Changing a minibinder against a Terrabacteria cyclase

The target is a cyclase from the Terrabacteria group: MATMVIRHPVVDYGSWRAVYDEVAPLRDRHGCTAERVLRDADDPETVLVLHDFPTLDGARSFAADPGLKAAMQRAGVAGPPRIEFYAE

The starting binder is: DEEVSEDRRELIRALLQWLREGRPPPDFEEIKERFIRRARERGRDELAEFFFWIPFYIRNLYAYLRKTDDPRKARRLRRYLRYYRRFLERALQ

Predicted complex (target, then binder):
Amino acid sequence: MATMVIRHPVVDYGSWRAVYDEVAPLRDRHGCTAERVLRDADDPETVLVLHDFPTLDGARSFAADPGLKAAMQRAGVAGPPRIEFYAE
Amino acid sequence: DEEVSEDRRELIRALLQWLREGRPPPDFEEIKERFIRRARERGRDELAEFFFWIPFYIRNLYAYLRKTDDPRKARRLRRYLRYYRRFLERALQ
């Protein structure tokens, strides 16, 4: 079990969420089994997303997919993401 | 590498002009593409990736700043623009 964490500021949560929901098939193709979207308590337009995968390889392949980069280009990101990988 | 450093400074000046004027200079894409291409040719992929994204962040900030009528959102977006200006001013050295 592995979790990929992405944290980044966005210009507008609603706009970001629409793109996030649109790319659910991309997450599925890499084996994402669960996700949790959190908003920073002090700045609700900074998002933290937890993505669960059966393996670390699946998590890394999702993070490296050009489709994710393309989605981030249109999702209204306002700064570089913090991307981290965790395993049990 | 002096050529990559010269191209980087030109790109930073173009980004700072964008931040001053609210729109990119007319030749911005040419300046950016030249830097990214040369940086990648010289094995500086992380540097190229970093400067690939900066224009997207600035564009997104201005695009939403023009759309929003919420003063709290506008203040937040302007704070990010000020951060990028200060960061790029320091990086111009």

All structures and outcomes here are computed predictions, with no binding measurements behind them.

Q: Binder Phe52 rests on target Lys69 and Gln73, Leu61 on target Val11, and Tyr64 on target Val11 and Asp12, hydrogen bonding to the latter. What follows from Phe52 to Trp, Leu61 to Val and Tyr64 to His?

A: The step ranks worse, so the starting binder remains the current lead. Trp52 keeps the same partners, but Val61 only grazes Val11 and His64 loses Asp12. Binder Arg76 also loses its salt bridge to target Asp43. Looser contact with these target loops may be the cost.

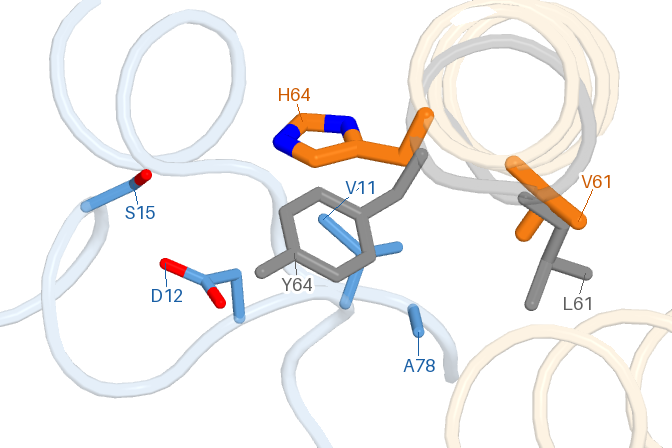
Tyr64 to His and Leu61 to Val near target Val11 and Asp12, with old side chains gray, new ones orange and target residues blue. The close-ups each come from a single predicted structure, whose polar contacts are dashed; a bond that most other predictions lack is treated as absent in the text.

Q: Binder Arg76 pairs with target Asp43 and hydrogen bonds to the target backbone at Val10 and Glu45. What if Arg76 to Glu accompanies Phe52 to His?

A: This is predicted to destabilize the complex greatly, and the binder cannot be placed reliably. Glutamate would plausibly repel this acidic patch and cannot donate arginine's hydrogen bonds, though His52 may contribute.

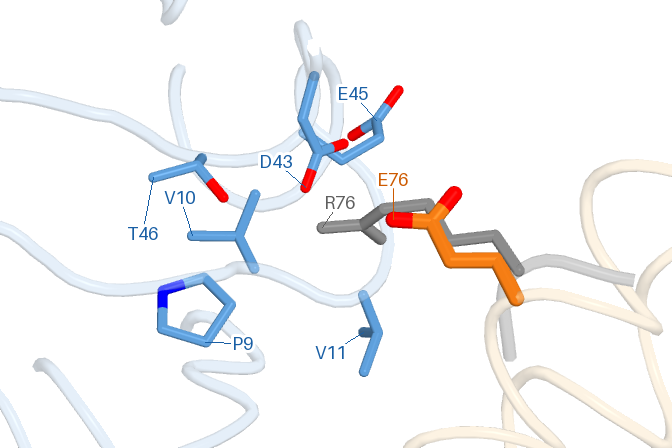
Arg76 to Glu beside target Val10, Asp43 and Glu45.

Q: Binder Phe28 and Glu30, in helix 2, have no lasting target contact, while Leu61, in helix 3, touches target Val11. How do Phe28 to Leu, Glu30 to Arg and Leu61 to Ile fare?

A: They rank better and form the current lead. Ile61 lies against target Ala78, while Leu28 and Arg30 stay off the interface. Isoleucine's branching may suit this nonpolar spot, but effects within the binder could also explain the gain.

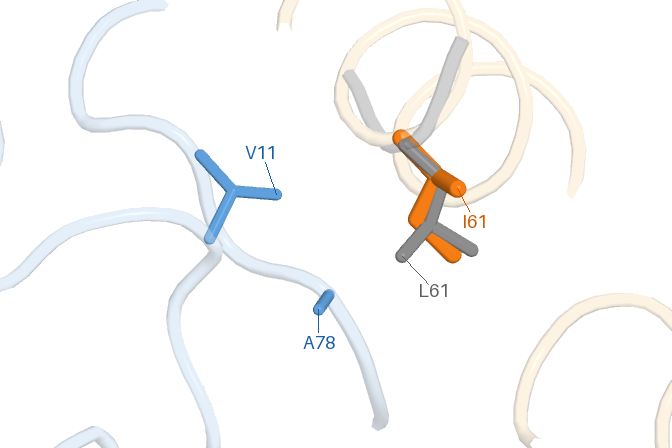
Leu61 to Ile near target Val11 and Ala78.

Q: What happens with Phe52 to Leu and Arg76 to Val, replacing the ring on target Lys69 and Gln73 and the charge facing target Asp43?

A: The design ranks far worse, with no dependable binding geometry. Valine is short and nonpolar, so it probably cannot replace arginine's bonds, although the effect of Leu52 is not separated out.

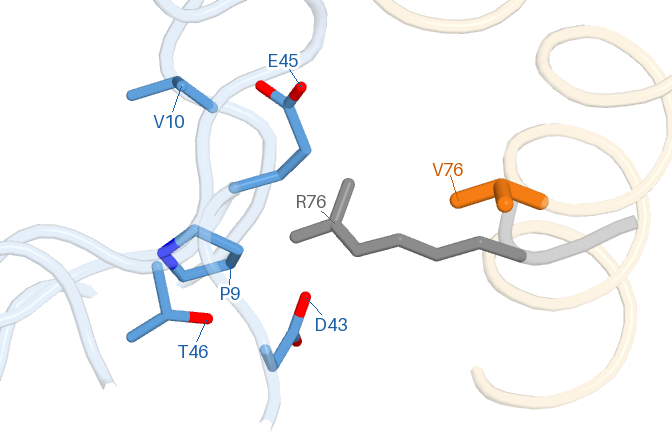
Arg76 to Val beside target Val10, Asp43 and Glu45.

Q: Binder Glu49, Lys73 and Arg76 form salt bridges with target Lys69, Asp12 and Asp43, respectively. What comes of Glu49 to Tyr, Lys73 to Ala and Arg76 to Tyr?

A: They are expected to hurt severely. The binder's placement becomes uncertain, perhaps because complementary charges help orient it and all the replacements are neutral.

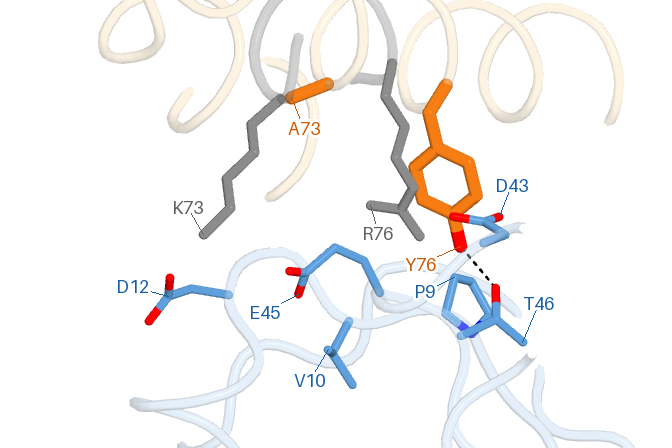
Arg76 to Tyr and Lys73 to Ala near target Asp12, Asp43 and Glu45.

Q: Binder Tyr57 covers the target loop from Val77 to Pro80, Ile61 touches target Ala78, and Arg40 sits near the similarly charged target Lys69. What about Arg40 to Tyr, Tyr57 to Glu and Ile61 to Met?

A: A large destabilization is predicted. Tyr40 skims Lys69, Glu57 and Met61 retain the old partners, and binder Tyr84 loses its hydrogen bond to the target backbone. A carboxylate probably suits this nonpolar loop less than a broad ring does, since burying charge is costly.

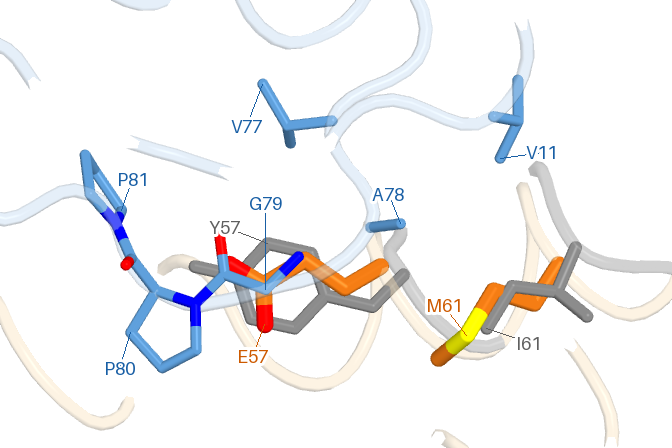
Tyr57 to Glu and Ile61 to Met along target Val77 through Pro81.

Q: Binder Phe56 leans on target Gln73, Ile61 touches target Ala78, and Tyr84 hydrogen bonds to that alanine's backbone. How do Phe56 to Asp, Ile61 to Val and Tyr84 to Phe compare?

A: They rank worse. Asp56 and Val61 keep their partners, while Phe84, lacking a hydroxyl, meets target Pro80 instead. Binder Phe52 leaves target Lys69 and Gln73, suggesting that helix 3 sits less snugly.

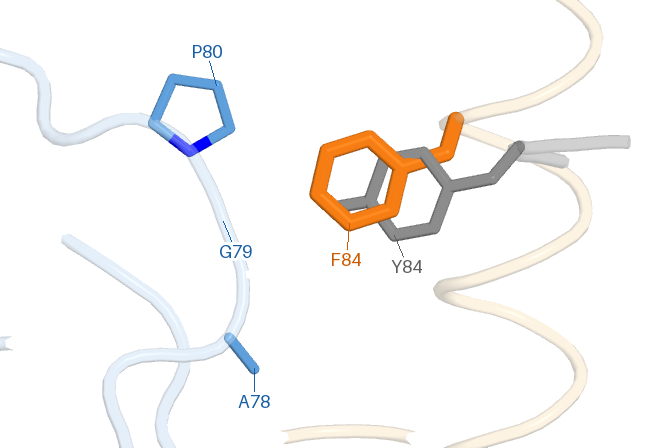
Tyr84 to Phe beside target Ala78, Gly79 and Pro80.

Q: In binder helix 4, Arg76 engages target Val10, Asp43 and Glu45, and Leu77 contacts target Val11. What do Arg76 to Asn and Leu77 to Ser do?

A: They are expected to hurt greatly. Asn76 only rests against Glu45, and Ser77 has no lasting contact. Binder Arg79 picks up the Asp43 salt bridge, which suggests that charge pairing alone cannot replace the backbone bonds and hydrophobic contact.

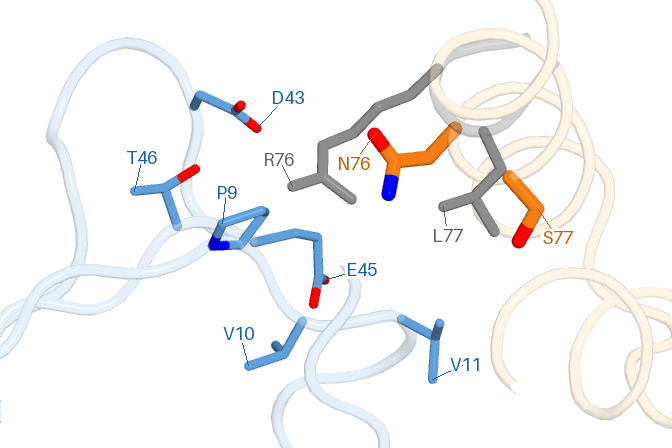
Arg76 to Asn and Leu77 to Ser near target Val11, Asp43 and Glu45.

Q: Binder Asn60 lies against target Gly76 and hydrogen bonds to the backbone of target Val77. What if Asn60 to Ser joins Phe52 to Met, by target Lys69, and Leu77 to Met, by target Val11?

A: The result ranks far below the current lead. Met77 reaches target Val11 and Ala78, but Met52 disengages and Ser60 merely brushes the surface. Serine may be too short for the backbone bond, compounding the loss of the ring.

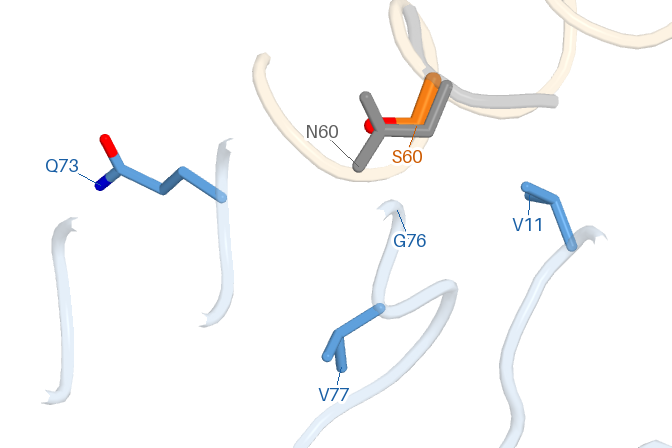
Asn60 to Ser near target Gln73, Gly76 and Val77.

Q: Binder Trp53 spans Lys69, Met72 and Gln73 on a target helix, with Glu49 also meeting that lysine and Asn60 the following target loop. What results from Glu49 to Asp, Trp53 to Tyr and Asn60 to Trp?

A: The complex is predicted to be much less stable. Asp49 keeps the salt bridge, but Tyr53 reaches only Lys69. Trp60 touches target Val11, Arg74 and Gly76, and its backbone bond goes to target Gln73 instead of Val77. The added bulk apparently fails to offset reduced helix coverage.

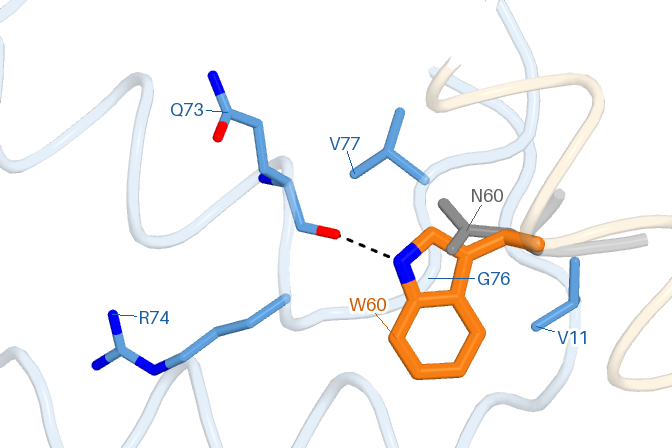
Asn60 to Trp among target Val11, Gln73, Arg74 and Gly76.

Q: Binder Tyr80 sits on target Pro9, while Ile61 and Tyr84 meet target Ala78. Where do Ile61 to Leu, Tyr80 to Ala and Tyr84 to Arg leave the design?

A: It ranks far worse, and no trustworthy arrangement emerges. Alanine may be too small to cover Pro9, but the other changes could share the blame.

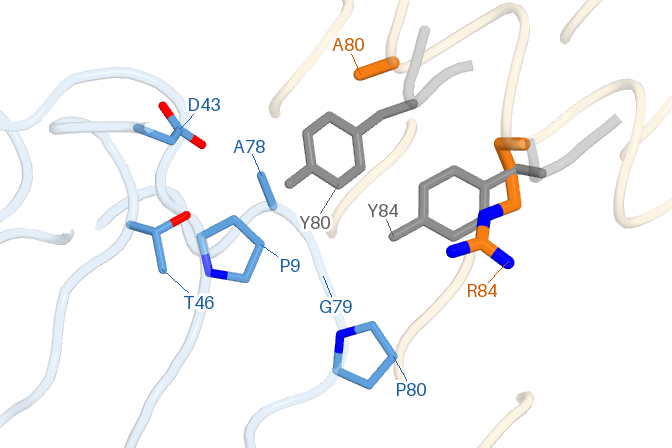
Tyr84 to Arg and Tyr80 to Ala near target Pro9, Ala78 and Pro80.

Q: Binder Trp53 covers the target helix, and Asn60 and Tyr84 bond to the target backbone at Val77 and Ala78. What about Trp53 to Glu, Asn60 to Ser and Tyr84 to Val?

A: This step is expected to hurt. Glu53 touches target Lys69 and hydrogen bonds to target Gln73, but gives up Met72, while Ser60 and Val84 make only glancing contact. The new polar bond probably cannot repay the lost packing and backbone bonds.

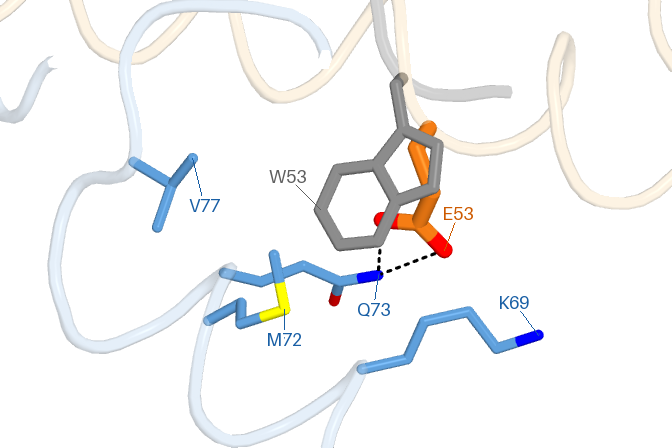
Trp53 to Glu against target Lys69, Met72 and Gln73.

Q: With binder Glu49 paired to target Lys69 and Tyr57 spread over target Val77 through Pro80, how do Glu49 to Asp and Tyr57 to Gln fare?

A: They are predicted to destabilize the complex sharply, leaving the binding mode unresolved. As with glutamate at binder position 57, losing the aromatic surface is a likely cause, though neither step isolates it.

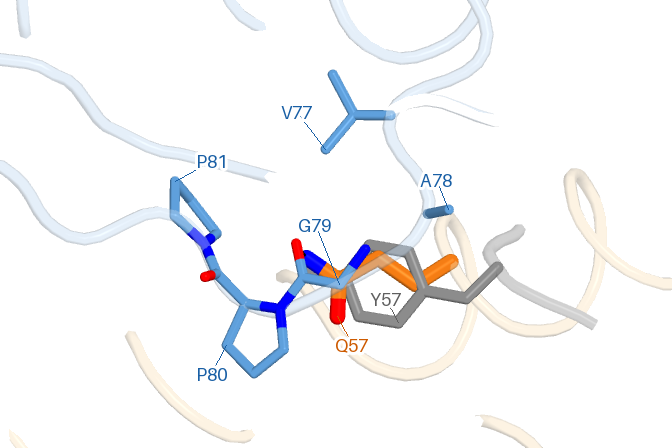
Tyr57 to Gln along target Val77 through Pro81.

Q: Binder Phe56 touches target Gln73, while Lys73 and Arg76 pair with target Asp12 and Asp43. What follows from Phe56 to Leu, Lys73 to Glu and Arg76 to Ile?

A: The design ranks far worse and has no convincing docked position. Removing positive charges and adding a negative one plausibly makes binder helix 4 a poor match for the acidic loops.

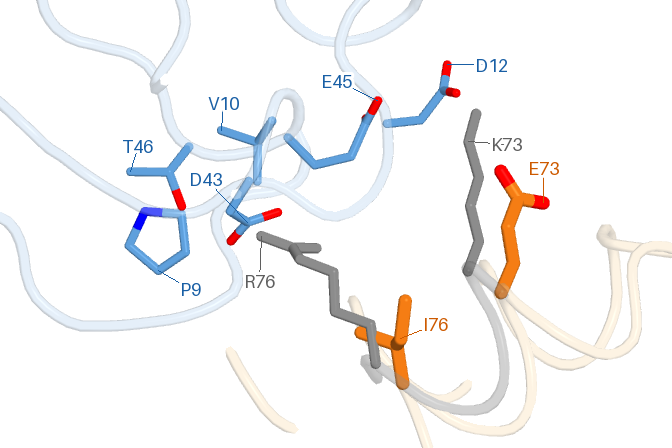
Arg76 to Ile and Lys73 to Glu, overlaid on the earlier design's pose, near target Asp12, Asp43 and Glu45.

Q: Binder Phe56 rests on target Gln73, and Tyr84 bonds to the backbone of target Ala78. What comes of Phe56 to Val and Tyr84 to Asn?

A: The pair is predicted to stabilize the complex and joins the current lead. Val56 still touches Gln73, so a ring seems unnecessary there. However, Asn84 has no lasting contact, and binder Arg59 loses its bond to the Gln73 backbone. The contacts do not explain the gain.

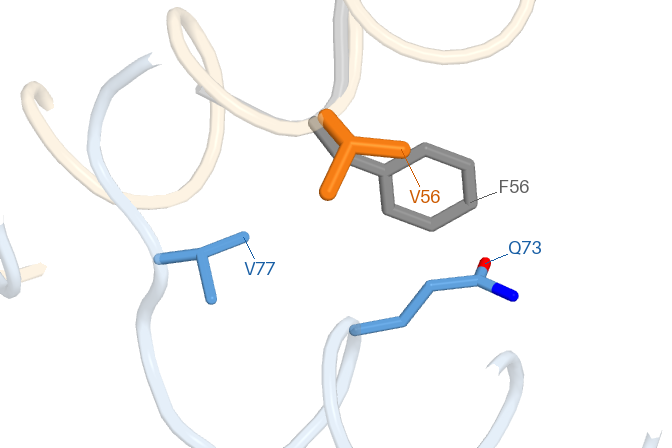
Phe56 to Val near target Gln73 and Val77.

Q: Binder Glu41, in helix 2, and Pro55, in helix 3, make no regular contact with the target. What do Glu41 to Arg and Pro55 to Ala do?

A: The design ranks about the same, and neither change is kept. Both new residues remain off the interface. Alanine usually suits a helix better than proline, but no net benefit appears here.

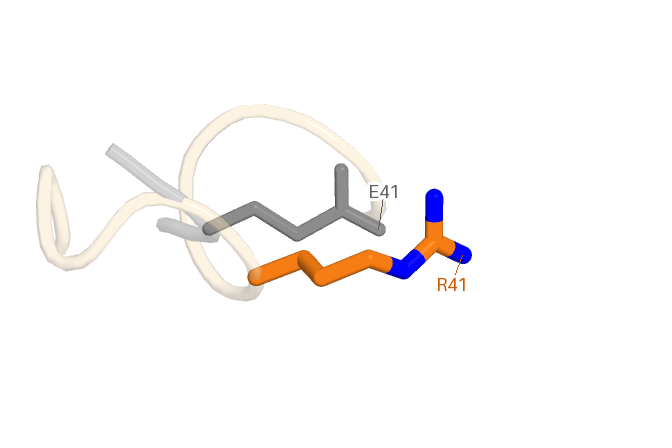
Glu41 to Arg, with no target residue near enough to draw.

Q: Binder Arg44 lies in a loop off the interface, Glu49 pairs with target Lys69, and Tyr64 meets target Val11 and Asp12. How do Arg44 to Glu, Glu49 to Asp and Tyr64 to Glu compare?

A: They are expected to make little difference, so the current lead stands. Glu44 stays clear, Asp49 scarcely reaches Lys69, and Glu64 retains Val11 while bringing negative charge near Asp12. New bonds from binder Arg79 to target Asp43 and binder Asn84 to target Ala78 may offset this, along with Arg76's lost backbone bonds.

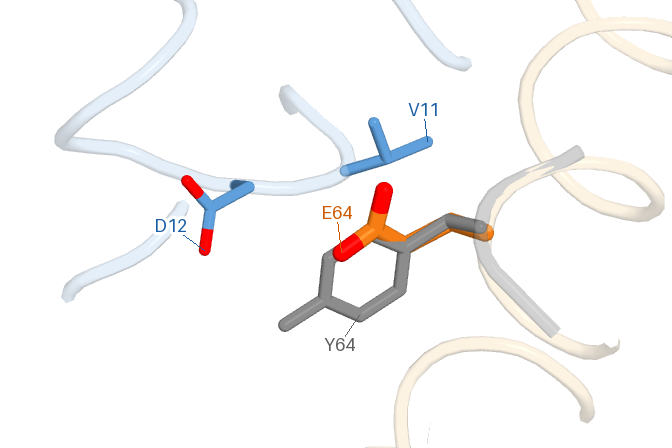
Tyr64 to Glu beside target Val11 and Asp12.

Q: Binder Asp1 has no target partner, Tyr64 still meets target Val11 and Asp12, and Tyr80 covers target Pro9. What about Asp1 to Asn, Tyr64 to Glu and Tyr80 to Leu?

A: Together they are expected to help, and all enter the current lead. Asn1 stays free, Glu64 again touches Val11 near Asp12, Leu80 keeps Pro9, and binder Asn84 gains a backbone bond to target Ala78. Since Glu64 also appears in a neutral step, leucine's fit may matter more, but that remains an inference.

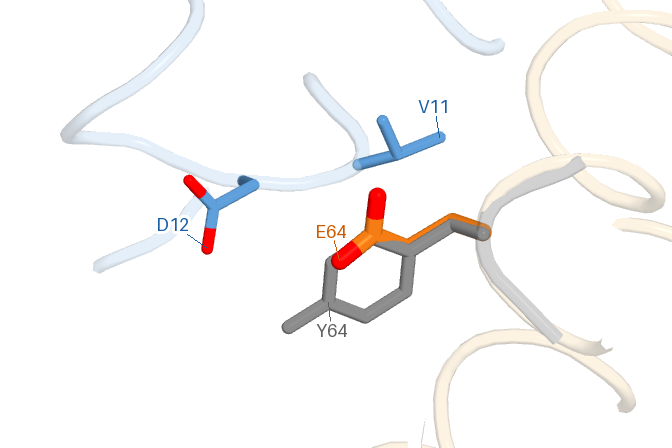
Tyr64 to Glu facing target Val11 and Asp12.

Q: Binder Arg40 lies near target Lys69, Glu49 pairs with that lysine, and Asn60 now bonds to the target backbone at Gln73 and Val77. What results from Arg40 to Ser, Glu49 to Tyr and Asn60 to His?

A: The step ranks worse and is dropped. His60 preserves the backbone bonds, but Ser40 and Tyr49 are out of contact, and binder Tyr57 loses a backbone bond to target Gly79. These losses, including the salt bridge, may outweigh any relief from repulsion.

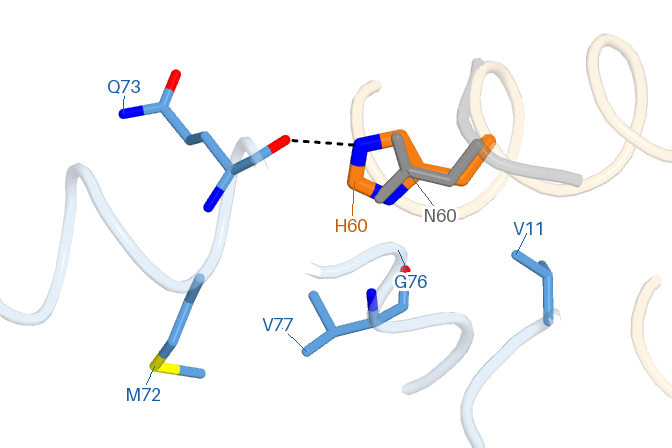
Asn60 to His near target Gln73, Gly76 and Val77.

The best design ranks far better than the start and carries Asp1 to Asn, Phe28 to Leu, Glu30 to Arg, Phe56 to Val, Leu61 to Ile, Tyr64 to Glu, Tyr80 to Leu and Tyr84 to Asn. Its sequence is: NEEVSEDRRELIRALLQWLREGRPPPDLERIKERFIRRARERGRDELAEFFFWIPVYIRNIYAELRKTDDPRKARRLRRLLRYNRRFLERALQ

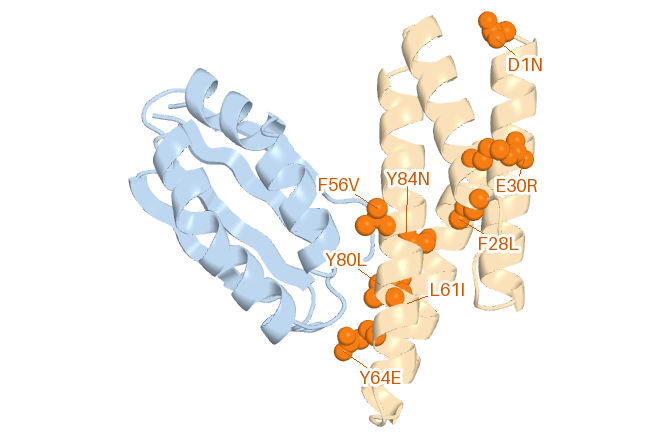
The whole final complex, with the target pale blue, the binder pale orange and side chains that differ from the start as orange spheres.

The predictions favor a binder that offers positive charge to the target's acidic loops and aromatic surface to its helix and the loop that follows. Because changes come in groups, each position's role is inferred. On binder helix 4, Arg76 joins a salt bridge to target Asp43 with backbone hydrogen bonds, and every step replacing it ranks far worse. Binder Lys73 complements target Asp12, while Leu77 and Leu80 give nonpolar cover to target Val11 and Pro9.

On binder helix 3, the predictions favor Phe52 and Trp53 against the target helix, Tyr57 across target Val77 through Pro80, and Glu49 opposite target Lys69. Binder position 60 suits a polar side chain long enough to reach the target backbone, such as asparagine. Branched Val56 and Ile61 fit alongside, and positions 64, 80 and 84 can do without tyrosine. The predictions disfavor removing helix 4's positive charges, replacing the rings at 52, 53 and 57, and shrinking positions 60, 77 or 80 to very small residues.